Mutating a nanobody against a STAS/SEC14 domain protein

The starting design was a 126-residue nanobody, modelled against a mostly helical face of a STAS/SEC14 domain-containing protein from Erythrobacteraceae. Its CDR2 loop laid hydrophobic side chains across the helices, while CDR3 made mainly polar contacts.

Target sequence: MGADMASLAPTFTVTRDDARREVHYALTGLFTIEAIDRFFEELRRVAGPFMEDRKGFRAIGDLRQYSVQPRDVAERMQMSQDISAKVGVTKMAIVYSSVLQMQQLRRVSNALDMGYFTEMAEALDWLRKD

Starting nanobody: QVQLVESGGGLVQPGGSLRLSCVASGFTLSSNTIIVMGWFRQAPGKEREGLSRIINFNPSFTSYSDSVKGRFTISRDNAKNTVYLQMNSLKPEDTAVYYCARDRDPTSADDEYDYWGQGTQVTVSS

This is the structural model for those sequences.
Amino acid sequence: MGADMASLAPTFTVTRDDARREVHYALTGLFTIEAIDRFFEELRRVAGPFMEDRKGFRAIGDLRQYSVQPRDVAERMQMSQDISAKVGVTKMAIVYSSVLQMQQLRRVSNALDMGYFTEMAEALDWLRKD
Amino acid sequence: QVQLVESGGGLVQPGGSLRLSCVASGFTLSSNTIIVMGWFRQAPGKEREGLSRIINFNPSFTSYSDSVKGRFTISRDNAKNTVYLQMNSLKPEDTAVYYCARDRDPTSADDEYDYWGQGTQVTVSS
């Protein structure tokens, strides 16, 4: 039997760790432009205090259940990643499960320390090193 | 080729309001392109002060300096290729020449602006 159709439903969570100045997000499924823009709205809402005080913060994304996306969504995600340094992200970890996901998410950045991991614990350990 | 032209300045009493406009040419404000625009001011004998910026990403991100937060609002109208600064509750210390500018590299952490308008004078006095 093919893939579970429910596993493609887009979901996201965004939380903030004030003590560590970290934003944690998770994405699952297959997104439309409308759905990914709702994620960006929530991300801005949760990360807003860190963006406003301009003291810098770190981010970690759990994308292990994030499908390979249509081109328009992948490009929109790349645009969001492209402005991360401008809005105050100093270090970002991405946790992925497949090479195809990683290829859609990989960005070269001189302004932002990016790390790519297949395990959440390794990503957190790396994110929290100075 | 890139030009930014400010307008809407003038003389206003304390507590008054003004809306500044910054019309861009040589590039297009678009929700499909990351562009960072900012408003700045400079009073005689003082350093140029950043006031506000808007990142042209859907949804747009805006930020403000502590000196203007709550009183000034940045916005844009892509159809008119224009960025606005709505200034309310104006004070004598808001007297300055106001400039709009475009950030050189929206992917950089550095706030470096490479195109500037010629400025518009705002004078707040009783």

Residues are numbered sequentially along each chain, without an antibody numbering scheme. In CDR2, F57 sat among the target's F40, R76, M79, S80 and I83, and F61 lay against its R44, M51 and V87. CDR3 gathered around the target's K86, with salt bridges from D103 and D111 and hydrogen bonds from the loop's backbone.

Each round applied mutations to the best nanobody so far, called the parent. All structures and effects on binding described here came from computation, with no laboratory measurement.

Round 1 tried F61D, replacing the ring that rested on the target's R44, M51 and V87. Relative to the parent, F61D was predicted to disfavor complex formation. The aspartate only grazed target R44 and I83, and the binder's I55 and F57 lost contact with target I83 and F40, respectively. A short, charged side chain probably could not cover this largely greasy patch, even with an arginine nearby.

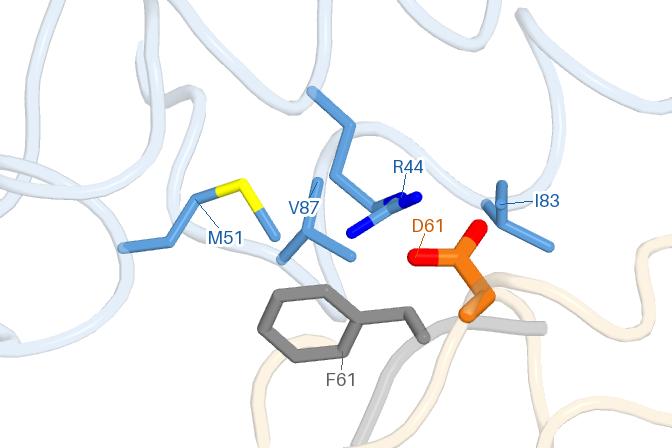
F61D near target R44, M51, I83 and V87, with the old side chain in gray, the new one in orange and target residues in blue. In every panel, a dashed line is a polar contact in that particular model; some don't hold up in repeat predictions, and the text doesn't count them.

Round 2 made P106L in CDR3, where the proline brushed the target's D82, I83 and K86. Predicted binding after P106L was much weaker. The nanobody could not be placed reliably on the target, so there were no contacts to explain why such a lightly engaged position mattered.

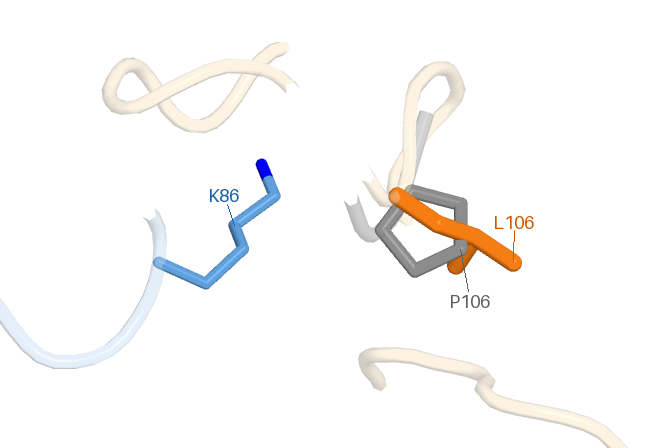
P106L beside target K86.

Round 3 combined R53E/N58Y/T107Y. The binder's R53 had leaned on target K86 and hydrogen-bonded to its backbone, despite the nearby positive charges of that lysine and target R54. N58 had hydrogen-bonded to target D37, and T107 had rested on target D82. When it came to this trio, modelled binding got far worse. No dependable arrangement of the complex emerged, and the charge reversal could not be separated from the two bulky tyrosines as a cause.

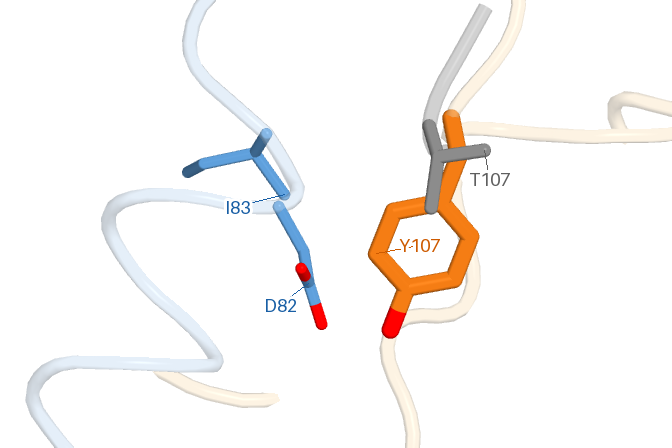
T107Y near target D82 and I83, with the variant laid onto the parent's pose.

Round 4 paired R53I/I55L, changing the arginine that held the backbone of target K86 and the isoleucine that touched target I83. Placed in the parent, the pair appeared highly unfavorable to predicted binding. L55 still reached target I83, but I53 found no lasting partner, and the binder's F57 slipped off target F40 and S80. The arginine's hydrogen bond may have been worth more than its charge repulsion cost, though the leucine could also have contributed.

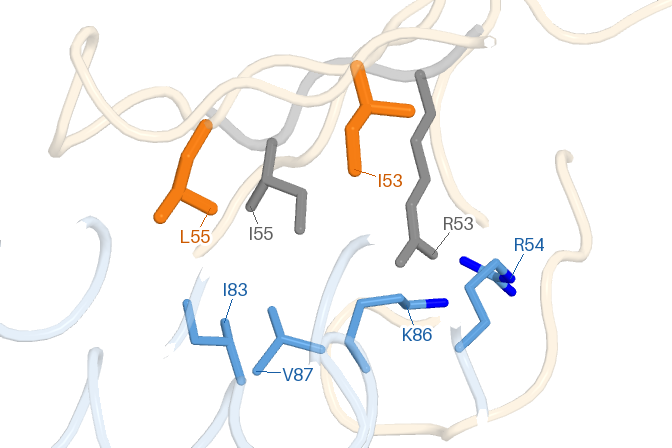
R53I/I55L with target R54, I83, K86 and V87.

Round 5 introduced S60D/F61I. The backbone of S60 had hydrogen-bonded to target R44, and F61 had covered target R44, M51 and V87. Compared with the parent, this pair was predicted to favor complex formation, and it became the new parent. D60 kept the backbone bond, while I61 settled on target V87. Isoleucine preserved the hydrophobic character that aspartate had removed at 61, and a negative charge at 60 may have suited target R44, although no salt bridge appeared. Neither mutation was tested alone.

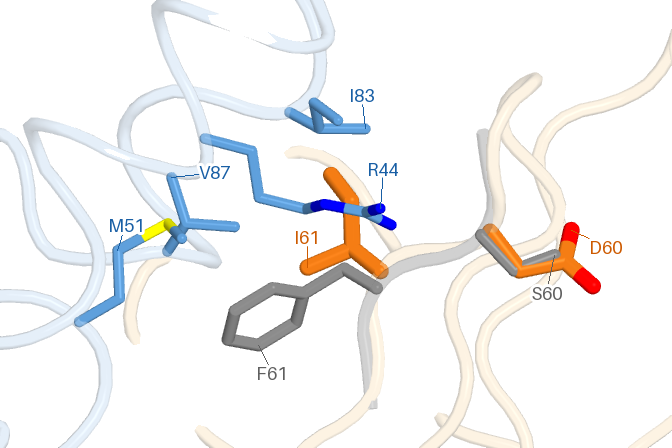
S60D/F61I with target R44, M51, I83 and V87.

Round 6 tested F57P/T107N. F57 had been nestled among target F40, R76, M79, S80 and I83, with T107 against target D82. Binding after these mutations was computed to be far weaker. P57 reached only target I83, while N107 hydrogen-bonded to the backbone of target D82. The binder's R53 also moved near the like charge of target K86. Losing the ring's broad contact was a plausible cause, though the pairing left that unproven.

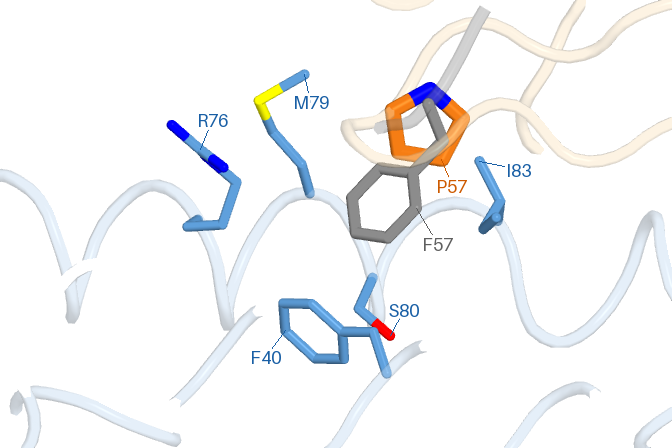
F57P among target F40, R76, M79, S80 and I83.

Round 7 made F57D/D103S, changing the same ring along with an aspartate that formed a salt bridge to target K86. With this pair, predicted binding got much worse. The modelling gave no trustworthy placement. Putting a charge into a largely nonpolar site and removing a partner of the lysine could each have been costly.

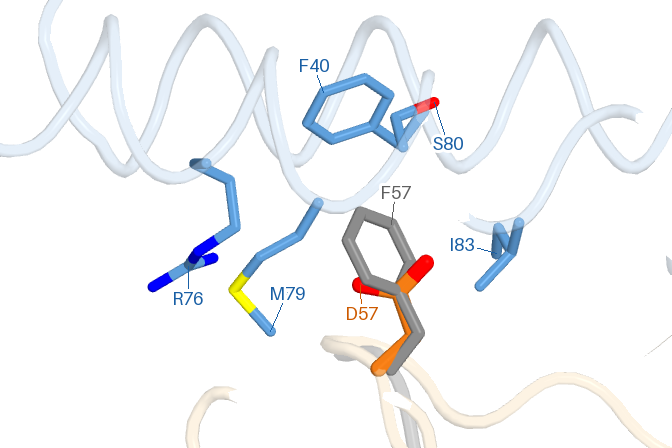
F57D laid onto the parent's pose, among target F40, R76, M79, S80 and I83.

Round 8 tried P106R, at the proline that skimmed target D82, I83 and K86. In the parent, this mutation seemed inconsequential for predicted binding, and it was not kept. R106 formed a salt bridge with target D82 and lay against I83. Surface salt bridges often gain little, because both charges must give up some water. The result also suggested that neither loss of proline nor added size alone explained the leucine in round 2.

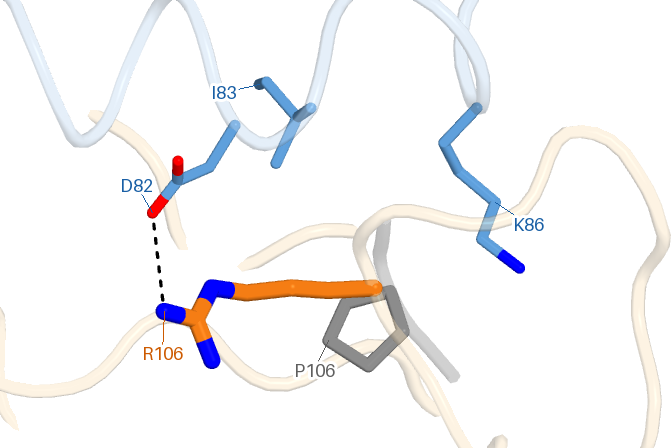
P106R with target D82, I83 and K86.

Round 9 made N58S, at an asparagine that in this parent only brushed target D37 and R76. Relative to the parent, N58S was predicted to leave complex formation about as it was, so the asparagine stayed. The serine hydrogen-bonded to target D37, perhaps merely replacing a similar bond to water.

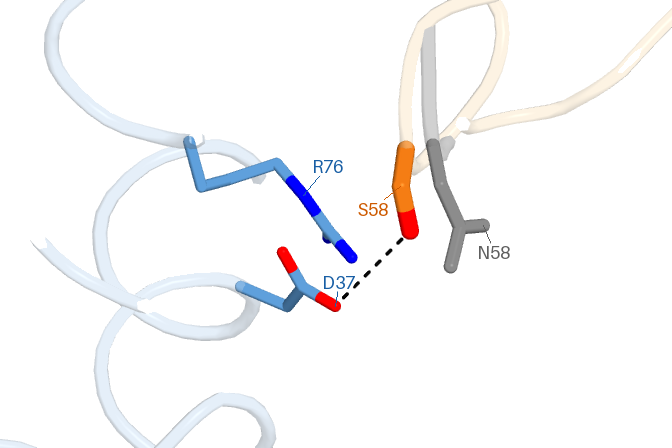
N58S near target D37 and R76.

Round 10 combined R53Q/I61V. R53 had lain along target K86 and bonded to its backbone, and I61 had touched target V87. Expected binding afterward was far weaker. There was no reliable structure of the complex to inspect. Both side chains became shorter and may have fallen short of their partners, but the blame could not be divided.

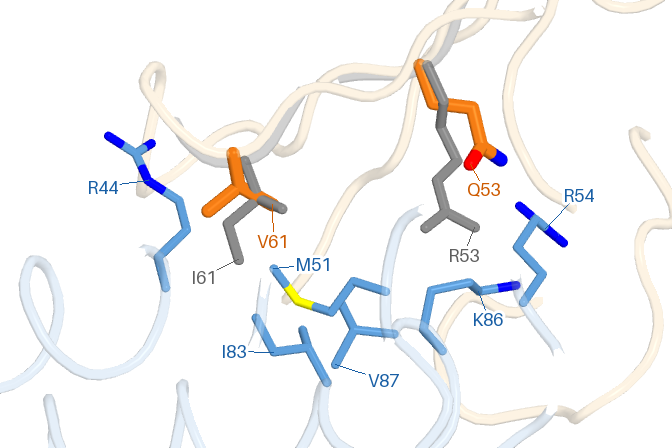
R53Q/I61V laid onto the parent's pose, with target R44, M51, R54, K86 and V87.

Round 11 brought F57H/D103G/A109K, changing the ring that spanned target F40, R76, M79, S80 and I83, an aspartate paired with target K86, and an alanine resting on target A85. For this set, modelled binding got far worse. H57 retained target F40, S80 and I83 but lost R76 and M79, and K109 stayed on target A85. G103 made no stable contact, and the binder's D111 also lost its salt bridge to target K86, although I55 now touched that lysine. Stripping the lysine of its acidic partners and shrinking the ring's footprint may both have hurt.

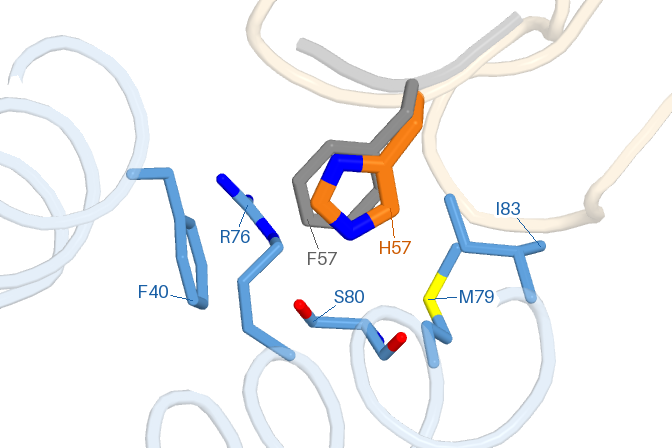
F57H among target F40, R76, M79, S80 and I83.

Round 12 tested I61F/D103E/S108G. I61 had sat on target V87, while the side chain of D103 and the backbone of S108 held target K86. Placed in the parent, the combination looked very unfavorable to computed binding. Yet F61 regained target R44 and M51, E103 kept the salt bridge, and G108 kept the backbone bond. The binder's I55 and A109 did come away from target I83 and A85, and its R53 drew near the charge of target K86. A longer acid and a flexible glycine might have distorted CDR3, but the contacts explained the size of the loss poorly.

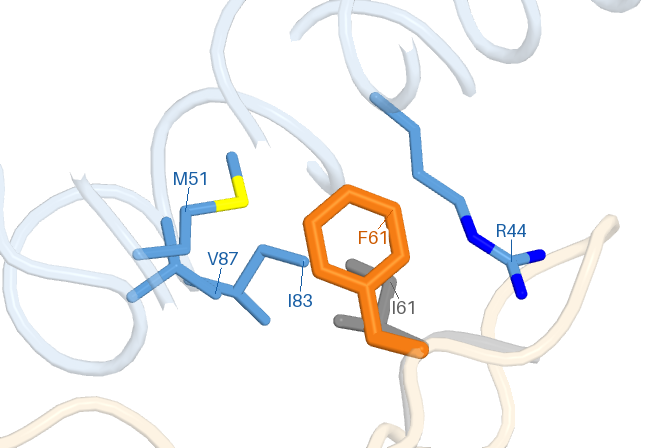
I61F with target R44, M51, I83 and V87.

Round 13 made P59G/I61F/A109Y. P59 had rested against target E41 and R44, I61 against target V87, and A109 against target A85. Against the parent, these mutations were predicted to disfavor complex formation. G59 only grazed target R44, but F61 covered target R44, M51, I83 and V87, and Y109 reached target A85 and G88. The binder's N58 also gained contacts with target D37, F40 and R44. This broader interface offered no clear reason for the decline.

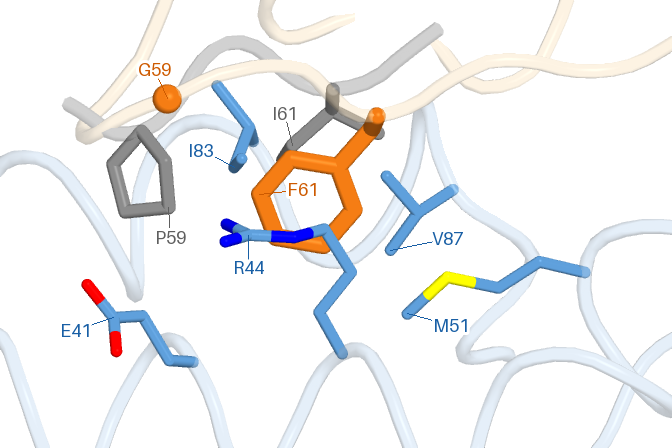
P59G/I61F with target E41, R44, M51, I83 and V87.

Round 14 tried N58T, again replacing the asparagine that lightly touched target D37 and R76. Predicted binding after N58T was stronger, and the mutation joined S60D/F61I in the parent. T58 made only glancing contacts with target D37, F40, R44 and R76, which did not account for the gain. Since serine had made no real difference, threonine's extra methyl group may have helped shape the loop.

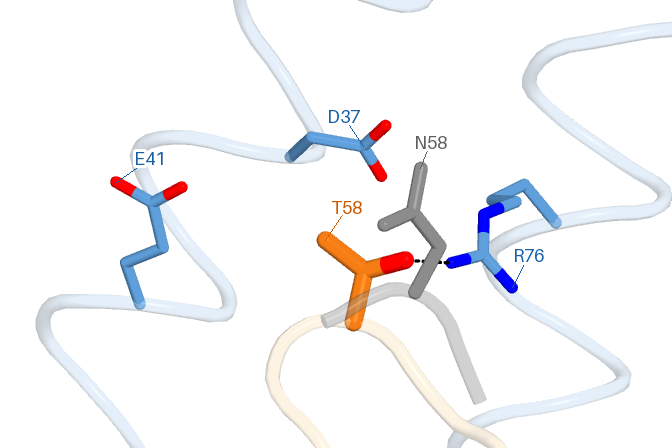
N58T near target D37, E41 and R76.

Round 15 made T107K, where the threonine lay against target D82. As for this mutation, computed binding stayed about where it was, and the parent was unchanged. The lysine also lay against target D82 without forming a salt bridge, so its charge apparently added little.

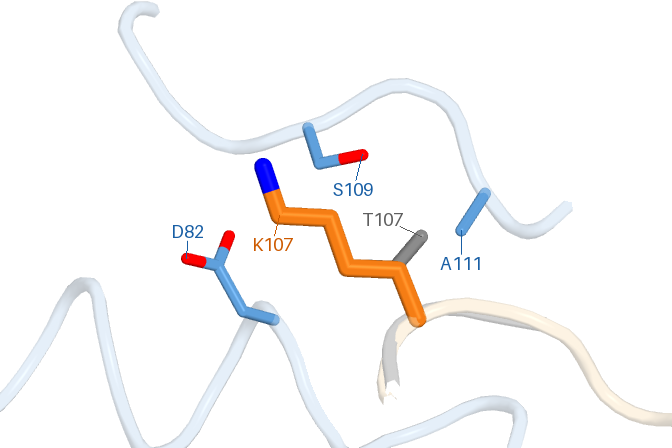
T107K near target D82, S109 and A111.

Round 16 combined N56M/P59G/T107K. N56 had no consistent target contact, P59 touched target E41 and R44 and bonded to that arginine through its own backbone, and T107 rested on target D82. Added to the parent, the trio appeared favorable to predicted binding, and it was carried forward. M56 likewise had no regular partner, G59 skimmed target R44, and K107 remained on target D82.

Their neighbors shifted more. The binder's T58 now hydrogen-bonded to target R44 and leaned on R76, and its I55 met target K86. Meanwhile, R53 stopped resting against that lysine, F57 left target I83, and I61 left target V87. Glycine may have let CDR2 resettle, but P59G had also been part of a losing set and T107K alone had been neutral, so the credit belonged to the combination.

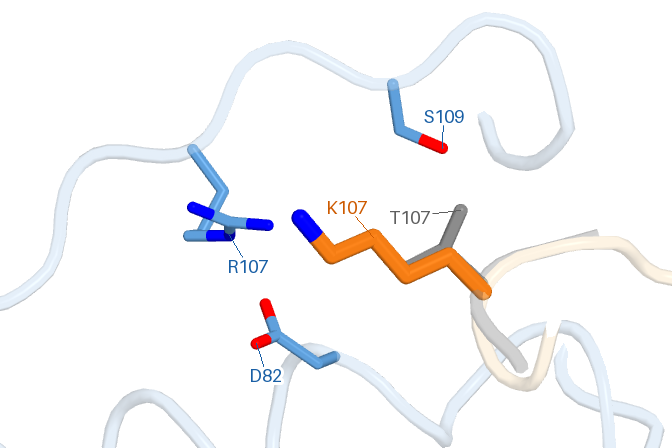
T107K near target D82, R107 and S109.

The best design overall carried N56M/N58T/P59G/S60D/F61I/T107K. It was predicted to bind far better than the starting nanobody, with a confidently modelled interface.

Final nanobody: QVQLVESGGGLVQPGGSLRLSCVASGFTLSSNTIIVMGWFRQAPGKEREGLSRIIMFTGDITSYSDSVKGRFTISRDNAKNTVYLQMNSLKPEDTAVYYCARDRDPKSADDEYDYWGQGTQVTVSS

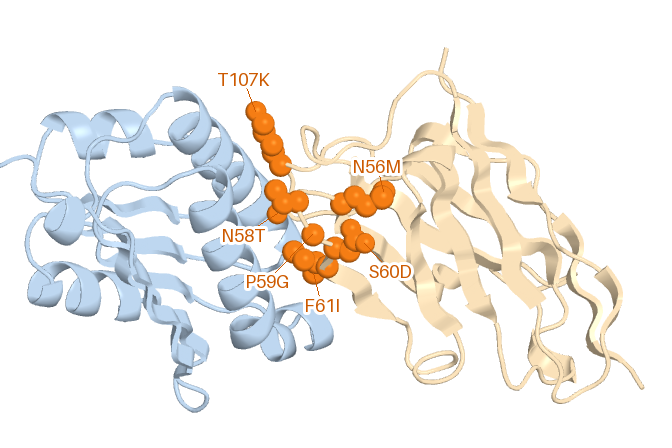
The final complex, with the target in pale blue, the binder in pale orange and side chains that differ from the start as orange spheres.

Taken together, the predictions favored a binder that surrounded target K86 with acids and backbone oxygens. The binder's D103 and D111 supplied the salt bridges, with D111 also reaching target R54, and the backbones of D105, S108 and D110 added hydrogen bonds. The nonpolar surface was best served by phenylalanine at binder position 57, against target F40 and M79, and by a hydrophobic side chain at 61, which ended up on target R44 and M51. The binder's I34, never mutated, covered target M79 and I83. The predictions also favored threonine at 58 and retaining arginine at 53, bonded to the backbone of target K86.

The clearest things to avoid in the binder were aspartate at 61 and leucine at 106, each of which weakened predicted binding alone. Every variant that altered R53, F57 or D103 also fared far worse, though always alongside other mutations. Positions 106 and 107 tolerated a positive charge near target D82, but an extra salt bridge or hydrogen bond was not by itself enough to improve a prediction.